Student: The target is an HPt domain-containing protein from Alphaproteobacteria, possibly just one domain of it, and the binder is a nanobody.

Target sequence: MIPDLSRIEWMPSPPLVPDDGPISLDLLRRMTLGDSELEREVLAMFSSQAVRLLERLQVLPEDAASVAHTLKGSARAVGALDVADAAEGLEMALRAGDPSDALAWLGTAVAQARAAISDMLGAA

Starting nanobody: QLQLVESGGGLVQAGGSLRLSCTASGSARLMGWFRQGPGKEREFVAVISTRSGYTYYVDSVKGRFTISRDNAKNTLYLQMNSLKSEDTAVYYCAANPFSGFDFDYWGKGTRVTVSS

This is the structural model for those sequences.
């Protein structure tokens, strides 16, 4: 049990969770090579896809794990990392038992990401 | 490159308690505990999101185990109460690093033995 205090102490910002919101702009720009029109297109597509996939997940279809996996990948591609984390949690819950709490977590993450996307697309 | 070091395992009687610790060398978005009992496949136990604080537990440990994190120390804990013989396992700390995608980083494990 040896914490790496030198590495932990070298990260003086609040360690722990960045305050930059539901969409990582660094990841989004990397994935779109800085093309702002492409950024807007992928954000709009993800926002629509996320609600559609979440609705499918509410009824826990037989392919729910595959749906969650797809949402996880799409979220990572646009920088919606909280959605990706919640989707991964749902994948684990589907294998381990009752997914109800993981679905609630995913719903919250999707709602927050979509609100952020709406603001980004509306701000022009 | 993320290193995870577990501690706190040991021998305990059924009904007893143990607290496991896992110190991480860097940031992670998800951290969790997995375990592998004798002759069994490794199974998920608990996970915590470092951004939201959301936690999730496998049904068999709900109400008995509590996952928590000390963000300042980058240390993950698993408080295990009301231990049962079926909780006997090697417990592994795992992390999805801040820039990563899946649980790709694992500790070497700490053994928990629950005697009846």
């Amino acid at each position: 049990m040896i914490p790496d205090l030198s590495r932990i102490e070298w990260m003086p910002s609040p360690p722990l969770v960045p305050d930059d919101g539901p969409i990582s702009l660094d990841l989004l720009r990397r994935m779109t090579l800085g093309d702002s029109e492409l950024e807007r297109e992928v954000l709009a597509m993800f926002s629509s896809q996320a609600v559609r996939l979440l609705e499918r997940l509410q009824v826990l279809p037989e392919d729910a794990a595959s749906v969650a996996h797809t949402l996880k990948g799409s979220a990572r591609a646009v920088g919606a990392l909280d959605v990706a984390d919640a989707a991964e949690g749902l994948e684990m819950a589907l294998r381990a038992g009752d997914p109800s709490d993981a679905l609630a977590w995913l719903g919250t993450a999707v709602a927050q990401a979509r609100a952020a996307i709406s603001d980004m697309l509306g701000a022009a | 490159q993320l290193q995870l070091v577990e501690s706190g395992g040991g021998l305990v009687q059924a009904g007893g308690s143990l607290r496991l610790s896992c110190t991480a060398s860097g940031s992670a978005r998800l951290m969790g505990w997995f375990r592998q009992g004798p002759g069994k496949e490794r199974e998920f136990v608990a996970v915590i999101s470092t951004r939201s604080g959301y936690t999730y537990y496998v049904d068999s440990v709900k109400g008995r185990f509590t996952i928590s994190r000390d963000n300042a120390k980058n240390t993950l804990y698993l408080q295990m109460n009301s231990l049962k013989s079926e909780d006997t396992a090697v417990y592994y700390c795992a992390a999805n690093p801040f820039s990563g995608f899946d649980f790709d980083y694992w500790g070497k494990g700490t053994r928990v033995t629950v005697s009846s």

Where do they meet?

Tutor: Mainly on a helical face of the target, with acidic D82, D85 and E88, basic K72 and R76, and hydrophobic M92 and W105, beside a loop around P18. Numbering is sequential along each chain, with no antibody scheme. All structures and binding effects here are computed, so experiments might show otherwise.

Student: If we swap in R29K, does the nanobody hold on any differently?

Tutor: Yes, it is predicted to lose hold. R29 lies against target L81 and forms a salt bridge with D85, whereas the lysine variant cannot be placed reliably. Lysine keeps the charge, so arginine's reach or broad tip may matter.

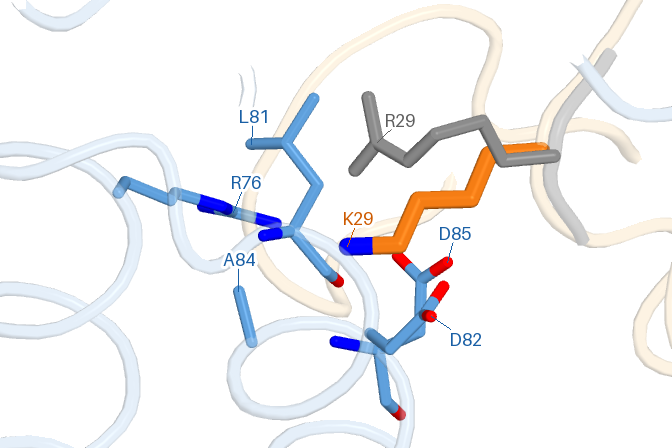
R29K overlaid on the earlier pose near target L81 and D85, with the old side chain gray, the new one orange and target residues blue. Throughout, dashed lines are the polar contacts of just the one model drawn; a bond that most other predictions lack is treated as absent in the text.

Student: Suppose the starting design acquires Y54L. Which way would binding move?

Tutor: Downward, the predictions say. Y54 rests on target W105 and hydrogen-bonds to the target backbone at D101 and A102. Leucine has neither the ring nor the hydroxyl, and its position is uncertain.

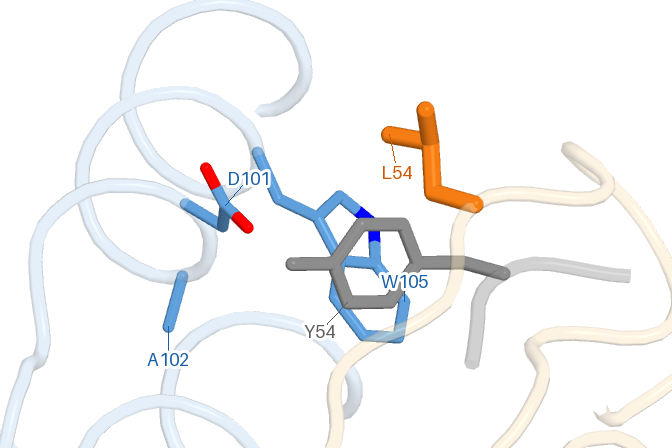
Y54L beside target D101, A102 and W105.

Student: True or false: Y54R makes it a weaker binder.

Tutor: True, as modelled. Arginine could in principle stack on target W105 or pair with target D101, but no dependable arrangement emerges. It may fit this spot less well than tyrosine's rigid ring.

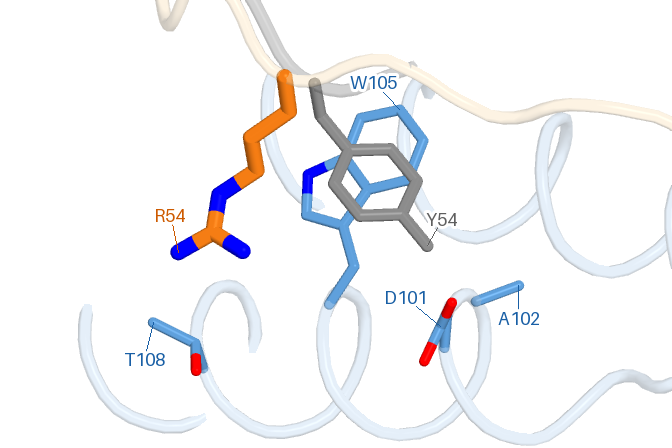
Y54R with target D101, A102, W105 and T108.

Student: Is R29F worse at binding than the starting design?

Tutor: Yes, it is predicted to be worse. Its placement is unclear, but phenylalanine cannot form the salt bridge to target D85. Taken with lysine, this suggests that neither bulk nor charge alone replaces arginine.

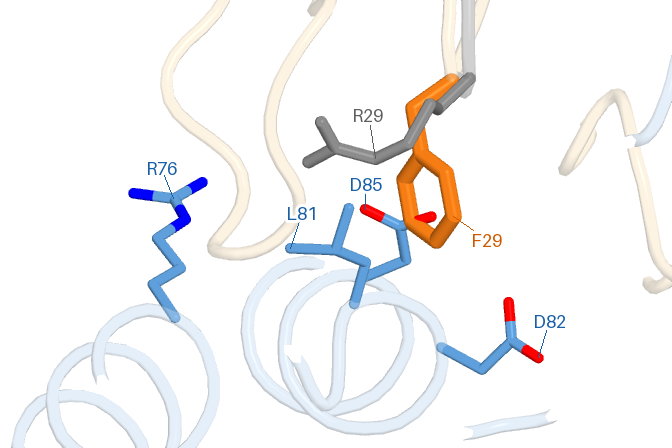
R29F overlaid on the earlier pose, near target L81, D82 and D85.

Student: Do F101Y and F103V together change the hold?

Tutor: Yes, the computed hold weakens. Binder F101 touches target R76 and hydrogen-bonds to it through the backbone, while F103 covers target E88 and M92. The variant has no trustworthy pose. Valine may be too short, but neither replacement can be blamed separately.

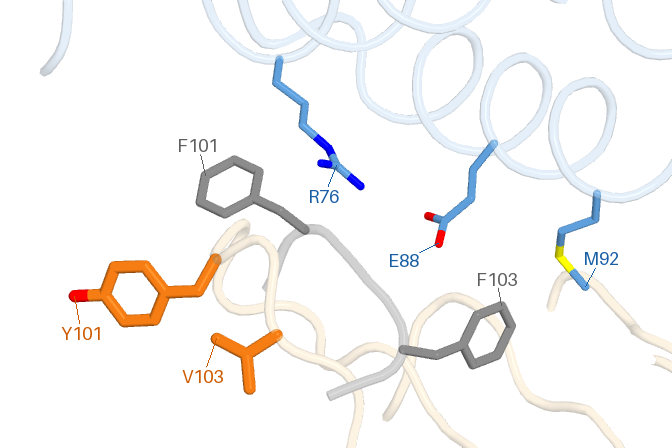
F101Y and F103V overlaid on the earlier pose, with target R76, E88 and M92.

Student: Where would Y54N take binding?

Tutor: Down, by prediction, with the geometry unresolved. Asparagine can hydrogen-bond, but is probably too small to cover target W105 while reaching the backbone nearby. Like leucine and arginine, it lacks an aromatic ring.

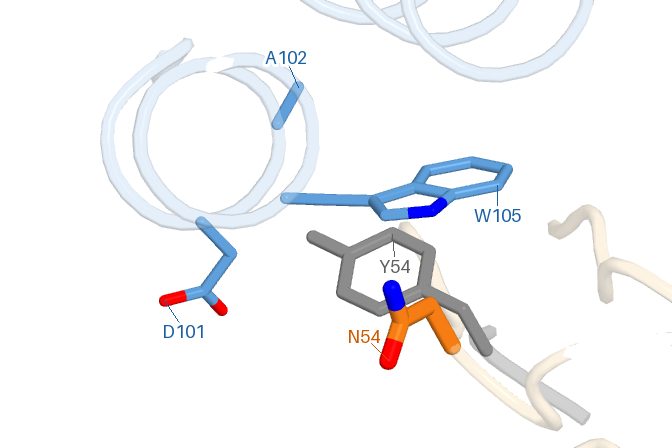
Y54N near target D101, A102 and W105.

Student: True or false: R51M weakens binding.

Tutor: True, in the predictions. R51 forms a salt bridge with target D82. Methionine is long but neutral, so the missing charge is a plausible cause, though its own contacts cannot be read reliably.

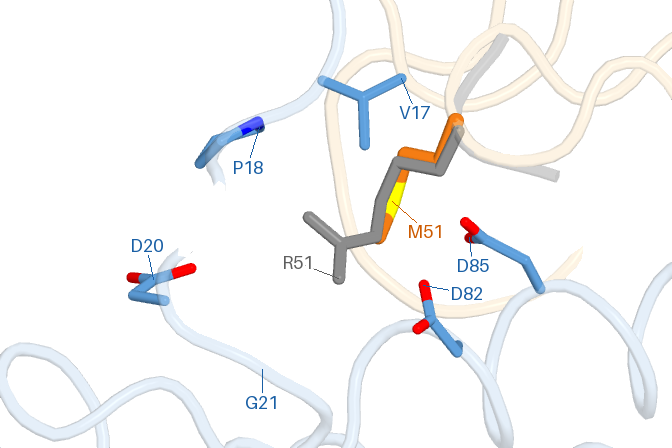
R51M overlaid on the earlier pose, near target P18, D20 and D82.

Student: Is F103Y worse than the starting design?

Tutor: Yes, it is expected to be worse, so the start remains the current lead. F103 sits against target E88 and M92, and the variant finds no convincing pose. An added hydroxyl may be hard to accommodate there.

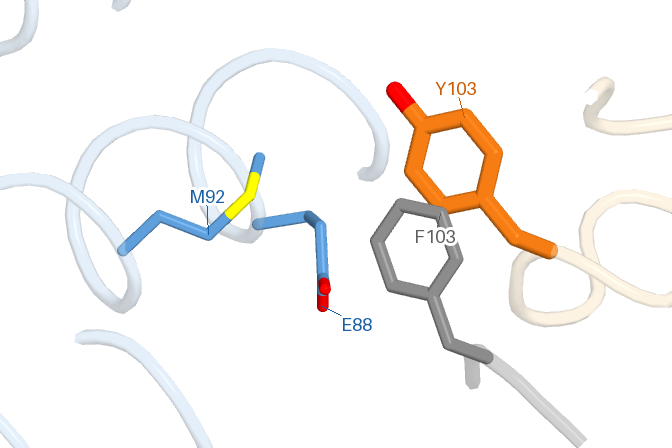
F103Y beside target E88 and M92.

Student: If we swap in T50V and F101D, does it hold on differently?

Tutor: Yes, it is predicted to hold on better, and becomes the current lead. Binder position 50 has no steady contact before or after. At binder 101, packing and a backbone hydrogen bond with target R76 give way to a salt bridge. Elsewhere, Y56 loses its bond to the target's D98 backbone, and V58 leaves target A96. An acid suits this basic patch, but the gain belongs to the pair.

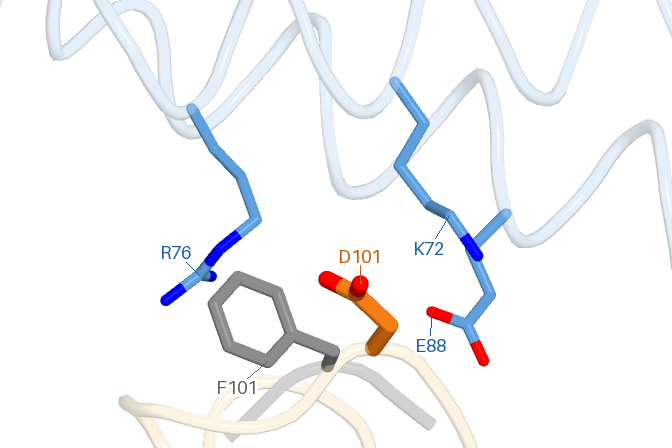
F101D near target K72, R76 and E88, with the old binder overlaid on the new pose.

Student: If the current lead acquires S52T, which way would binding move?

Tutor: Upward, as computed, so it is kept. Serine grazes target W105, and threonine grazes D82 as well. Binder Y56 regains its bond to the D98 backbone and settles against target D101 and A102, while R51 loses its packing with target D82. The extra methyl may help by adjusting its neighbours.

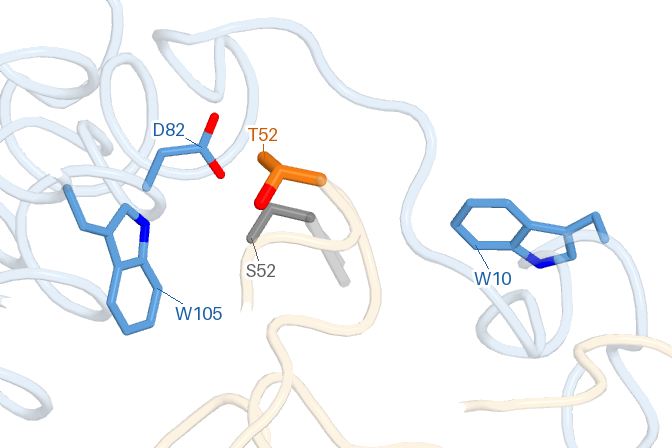
S52T with target W10, D82 and W105.

Student: True or false: F103H makes it a weaker binder.

Tutor: True, predicted binding falls. F103 leans on target M92, whereas histidine finds no lasting partner. Binder V47 also loses M92, and Y56 loses target A102. With the tyrosine result, this suggests a preference for a nonpolar ring.

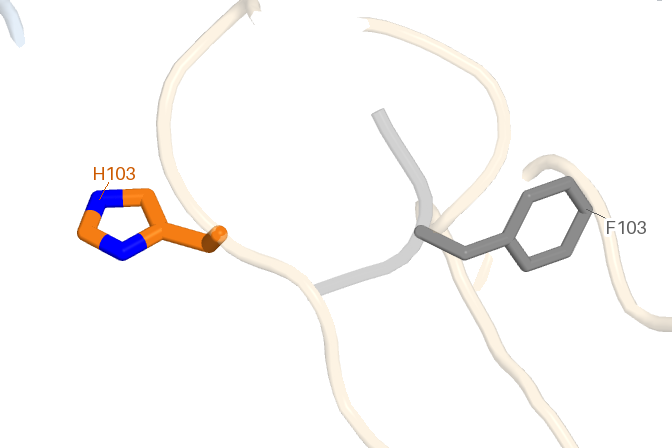
F103H, with the old binder overlaid on the new pose and no target residue near enough to draw.

Student: Is the variant with S27T and R51Y worse than the current lead?

Tutor: Yes, far worse in the predictions. S27 only brushes target L16, while R51 touches target G21 and pairs with D82. Neither new residue can be located with confidence. Losing the salt bridge would fit R51M, but S27T may contribute.

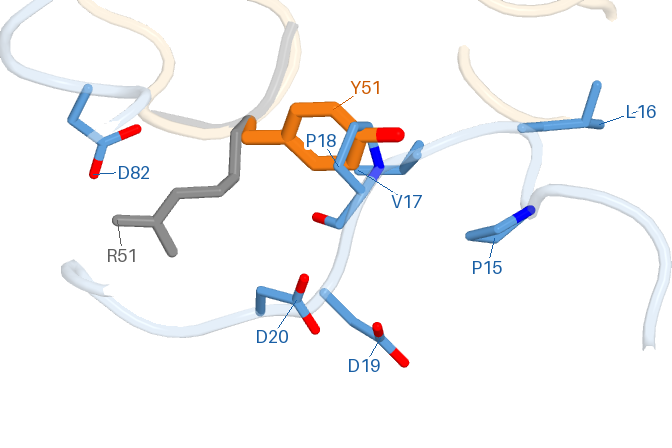
R51Y overlaid on the earlier pose, beside target P15 through D20 and D82.

Student: Does swapping in D102E alter the hold?

Tutor: Yes, the modelled hold improves, and this becomes the current lead. Binder D102 pairs with target K72 but sits near the like charge of E88. Glutamate loses the salt bridge and merely skims E88. Relief from repulsion may outweigh the lost attraction.

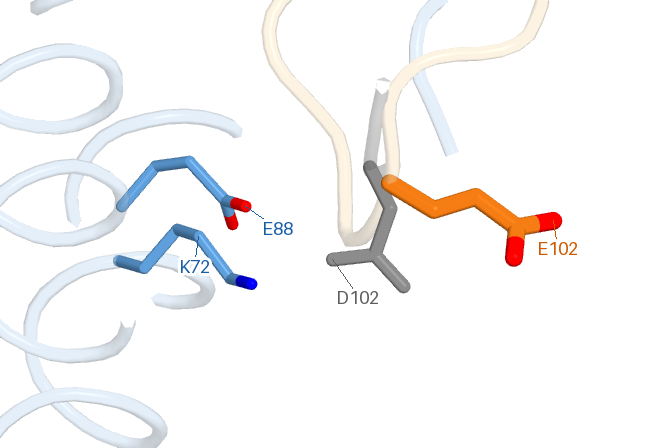
D102E with target K72 and E88.

Student: Suppose we add N96I. Where does binding go?

Tutor: Sharply down, by prediction. N96 has no steady target contact in the current lead. Isoleucine presses on target E88 and the pose shifts, bringing binder E102 near that acid. R29 loses a salt bridge to target D82, although R51 gains one to D19. A branched hydrophobic group against an acid may unsettle the wider interface.

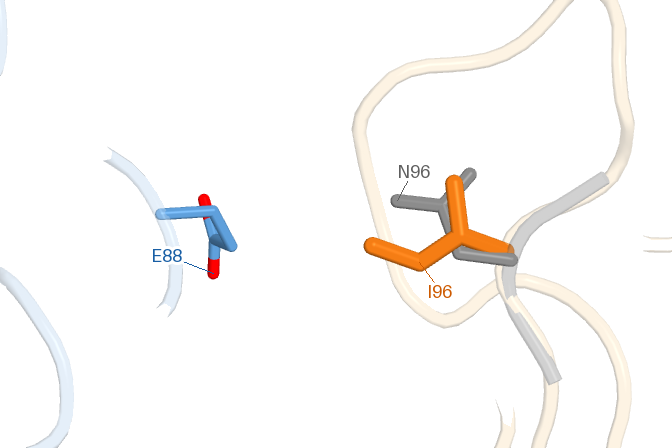
N96I beside target E88.

Student: True or false: P97A weakens binding.

Tutor: True, as computed. Neither residue steadily touches the target, yet the pose moves: binder V50 and N71 lose target V17, and R51 loses P18. Proline's rigidity may hold its own loop in a useful shape.

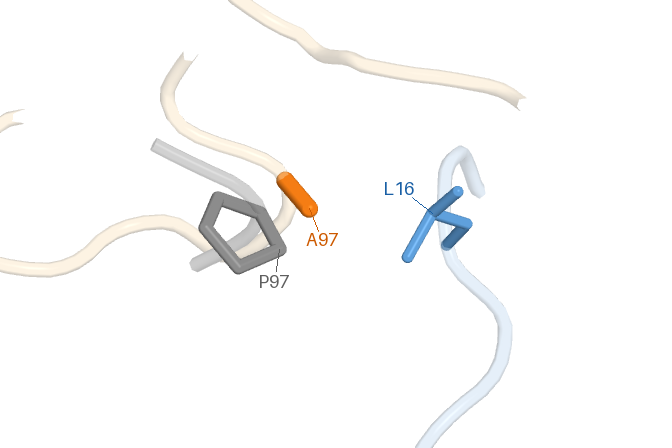
P97A near target L16.

Student: Is S49G worse than the current lead?

Tutor: No, it is predicted to be better, and is carried forward. Glycine gives up serine's contact with target W105. Binder L30 also loses W105, and Y56 loses target A93 and the D98 backbone. In exchange, F44, T52 and Y54 gain packing against target A96, D82 and A86, respectively. Removing a side chain may let the surrounding surface seat better.

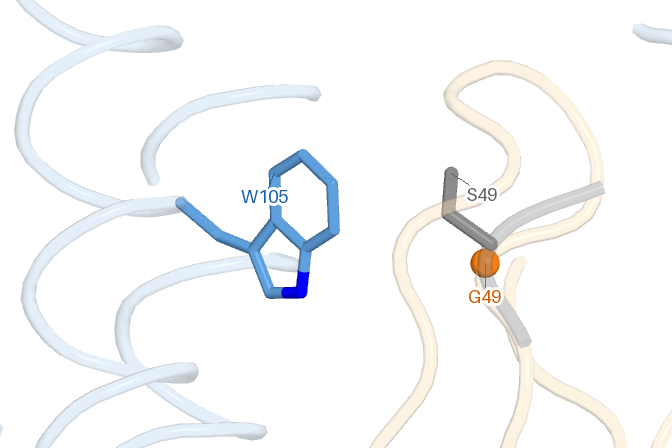
S49G beside target W105.

Student: With R51Q and S99M swapped in, does it hold differently?

Tutor: Yes, the predicted hold is much weaker. R51 lies along target P18 and G21 and pairs with D82, but glutamine only skims D20 and D82. S99 hydrogen-bonds to target D85 and, through its backbone, R76, but methionine hardly reaches R76. Binder R29 also loses a salt bridge to target D20. Either replacement could be responsible.

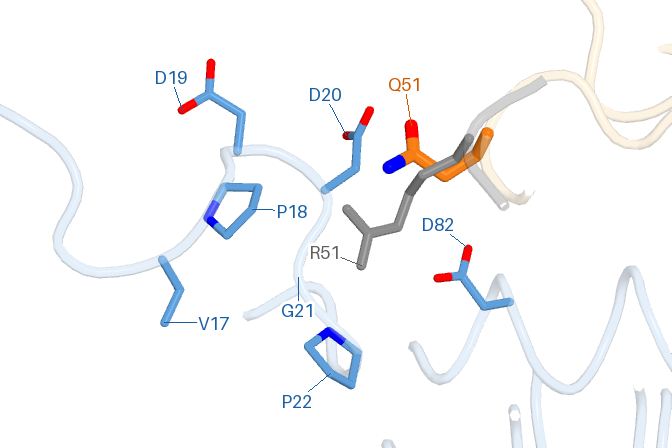
R51Q with target V17 through P22 and D82.

Student: Which way would S99Q alone move binding?

Tutor: Probably nowhere: the prediction stays about flat, and serine is retained. Glutamine loses the same hydrogen bonds and just brushes target R76, while binder F44 loses target M92. Those bonds seem dispensable, which points toward R51Q in the previous pair, though methionine could behave differently from glutamine.

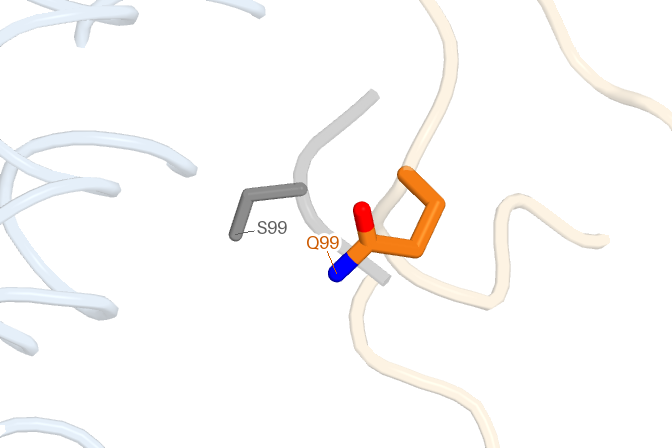
S99Q, with the old binder overlaid on the new pose and no target residue close enough to show.

Student: True or false: F98T makes it a weaker binder.

Tutor: False; computed binding barely shifts, and the current lead stands. Although F98 touches target P18 in the starting design, it now has no steady contact. Nor does threonine, which may explain the indifference.

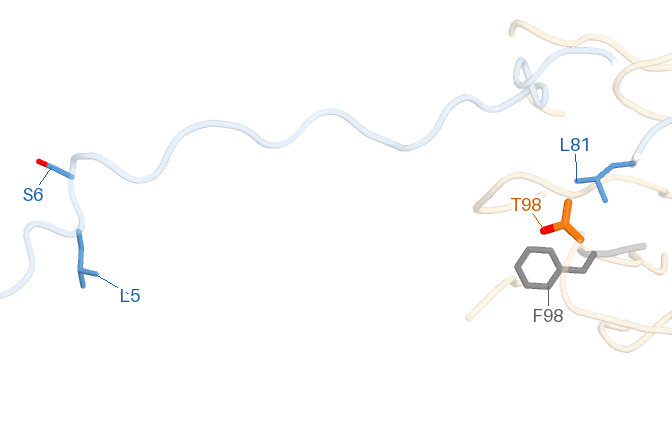
F98T with target L5, S6 and L81.

Student: Which design comes out best overall?

Tutor: The one carrying T50V, F101D, S52T, D102E and S49G. It is predicted to bind far better than the start, with a confidently modelled interface.

Final sequence: QLQLVESGGGLVQAGGSLRLSCTASGSARLMGWFRQGPGKEREFVAVIGVRTGYTYYVDSVKGRFTISRDNAKNTLYLQMNSLKSEDTAVYYCAANPFSGDEFDYWGKGTRVTVSS

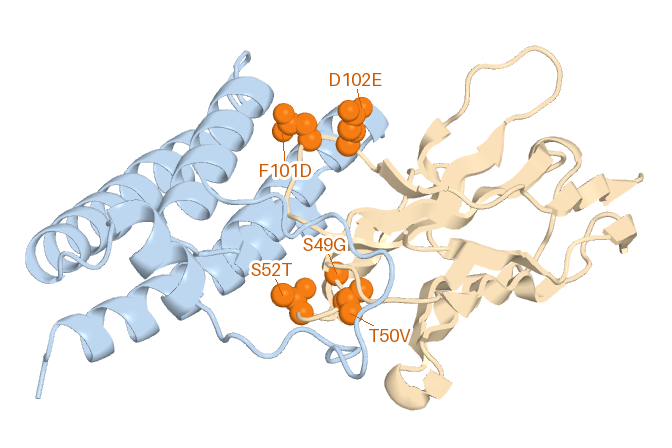
The final complex, with the target pale blue, the binder pale orange and side chains that differ from the start as orange spheres.

Student: So what does this target want from a binder?

Tutor: The predictions favor arginines at binder 29 and 51, facing the target's acids: R29 pairs with D20, D82 and D85, and R51 with D82. They favor tyrosine at 54 against target W105, alongside Y56, and phenylalanine at 103 against target M92, alongside F44 and V47.

Near the basic patch, they favor aspartate at binder 101, which arrives together with V50 and ends up paired with target K72, and glutamate over aspartate at 102. Around target W105, they prefer glycine at binder 49 and threonine at 52. Binder 98 and 99 tolerate at least threonine and glutamine, respectively.

They argue against replacing either arginine, removing the ring at 54, making 103 more polar, or placing isoleucine at 96 or alanine at 97, where residues without steady contacts still appear to support the pose.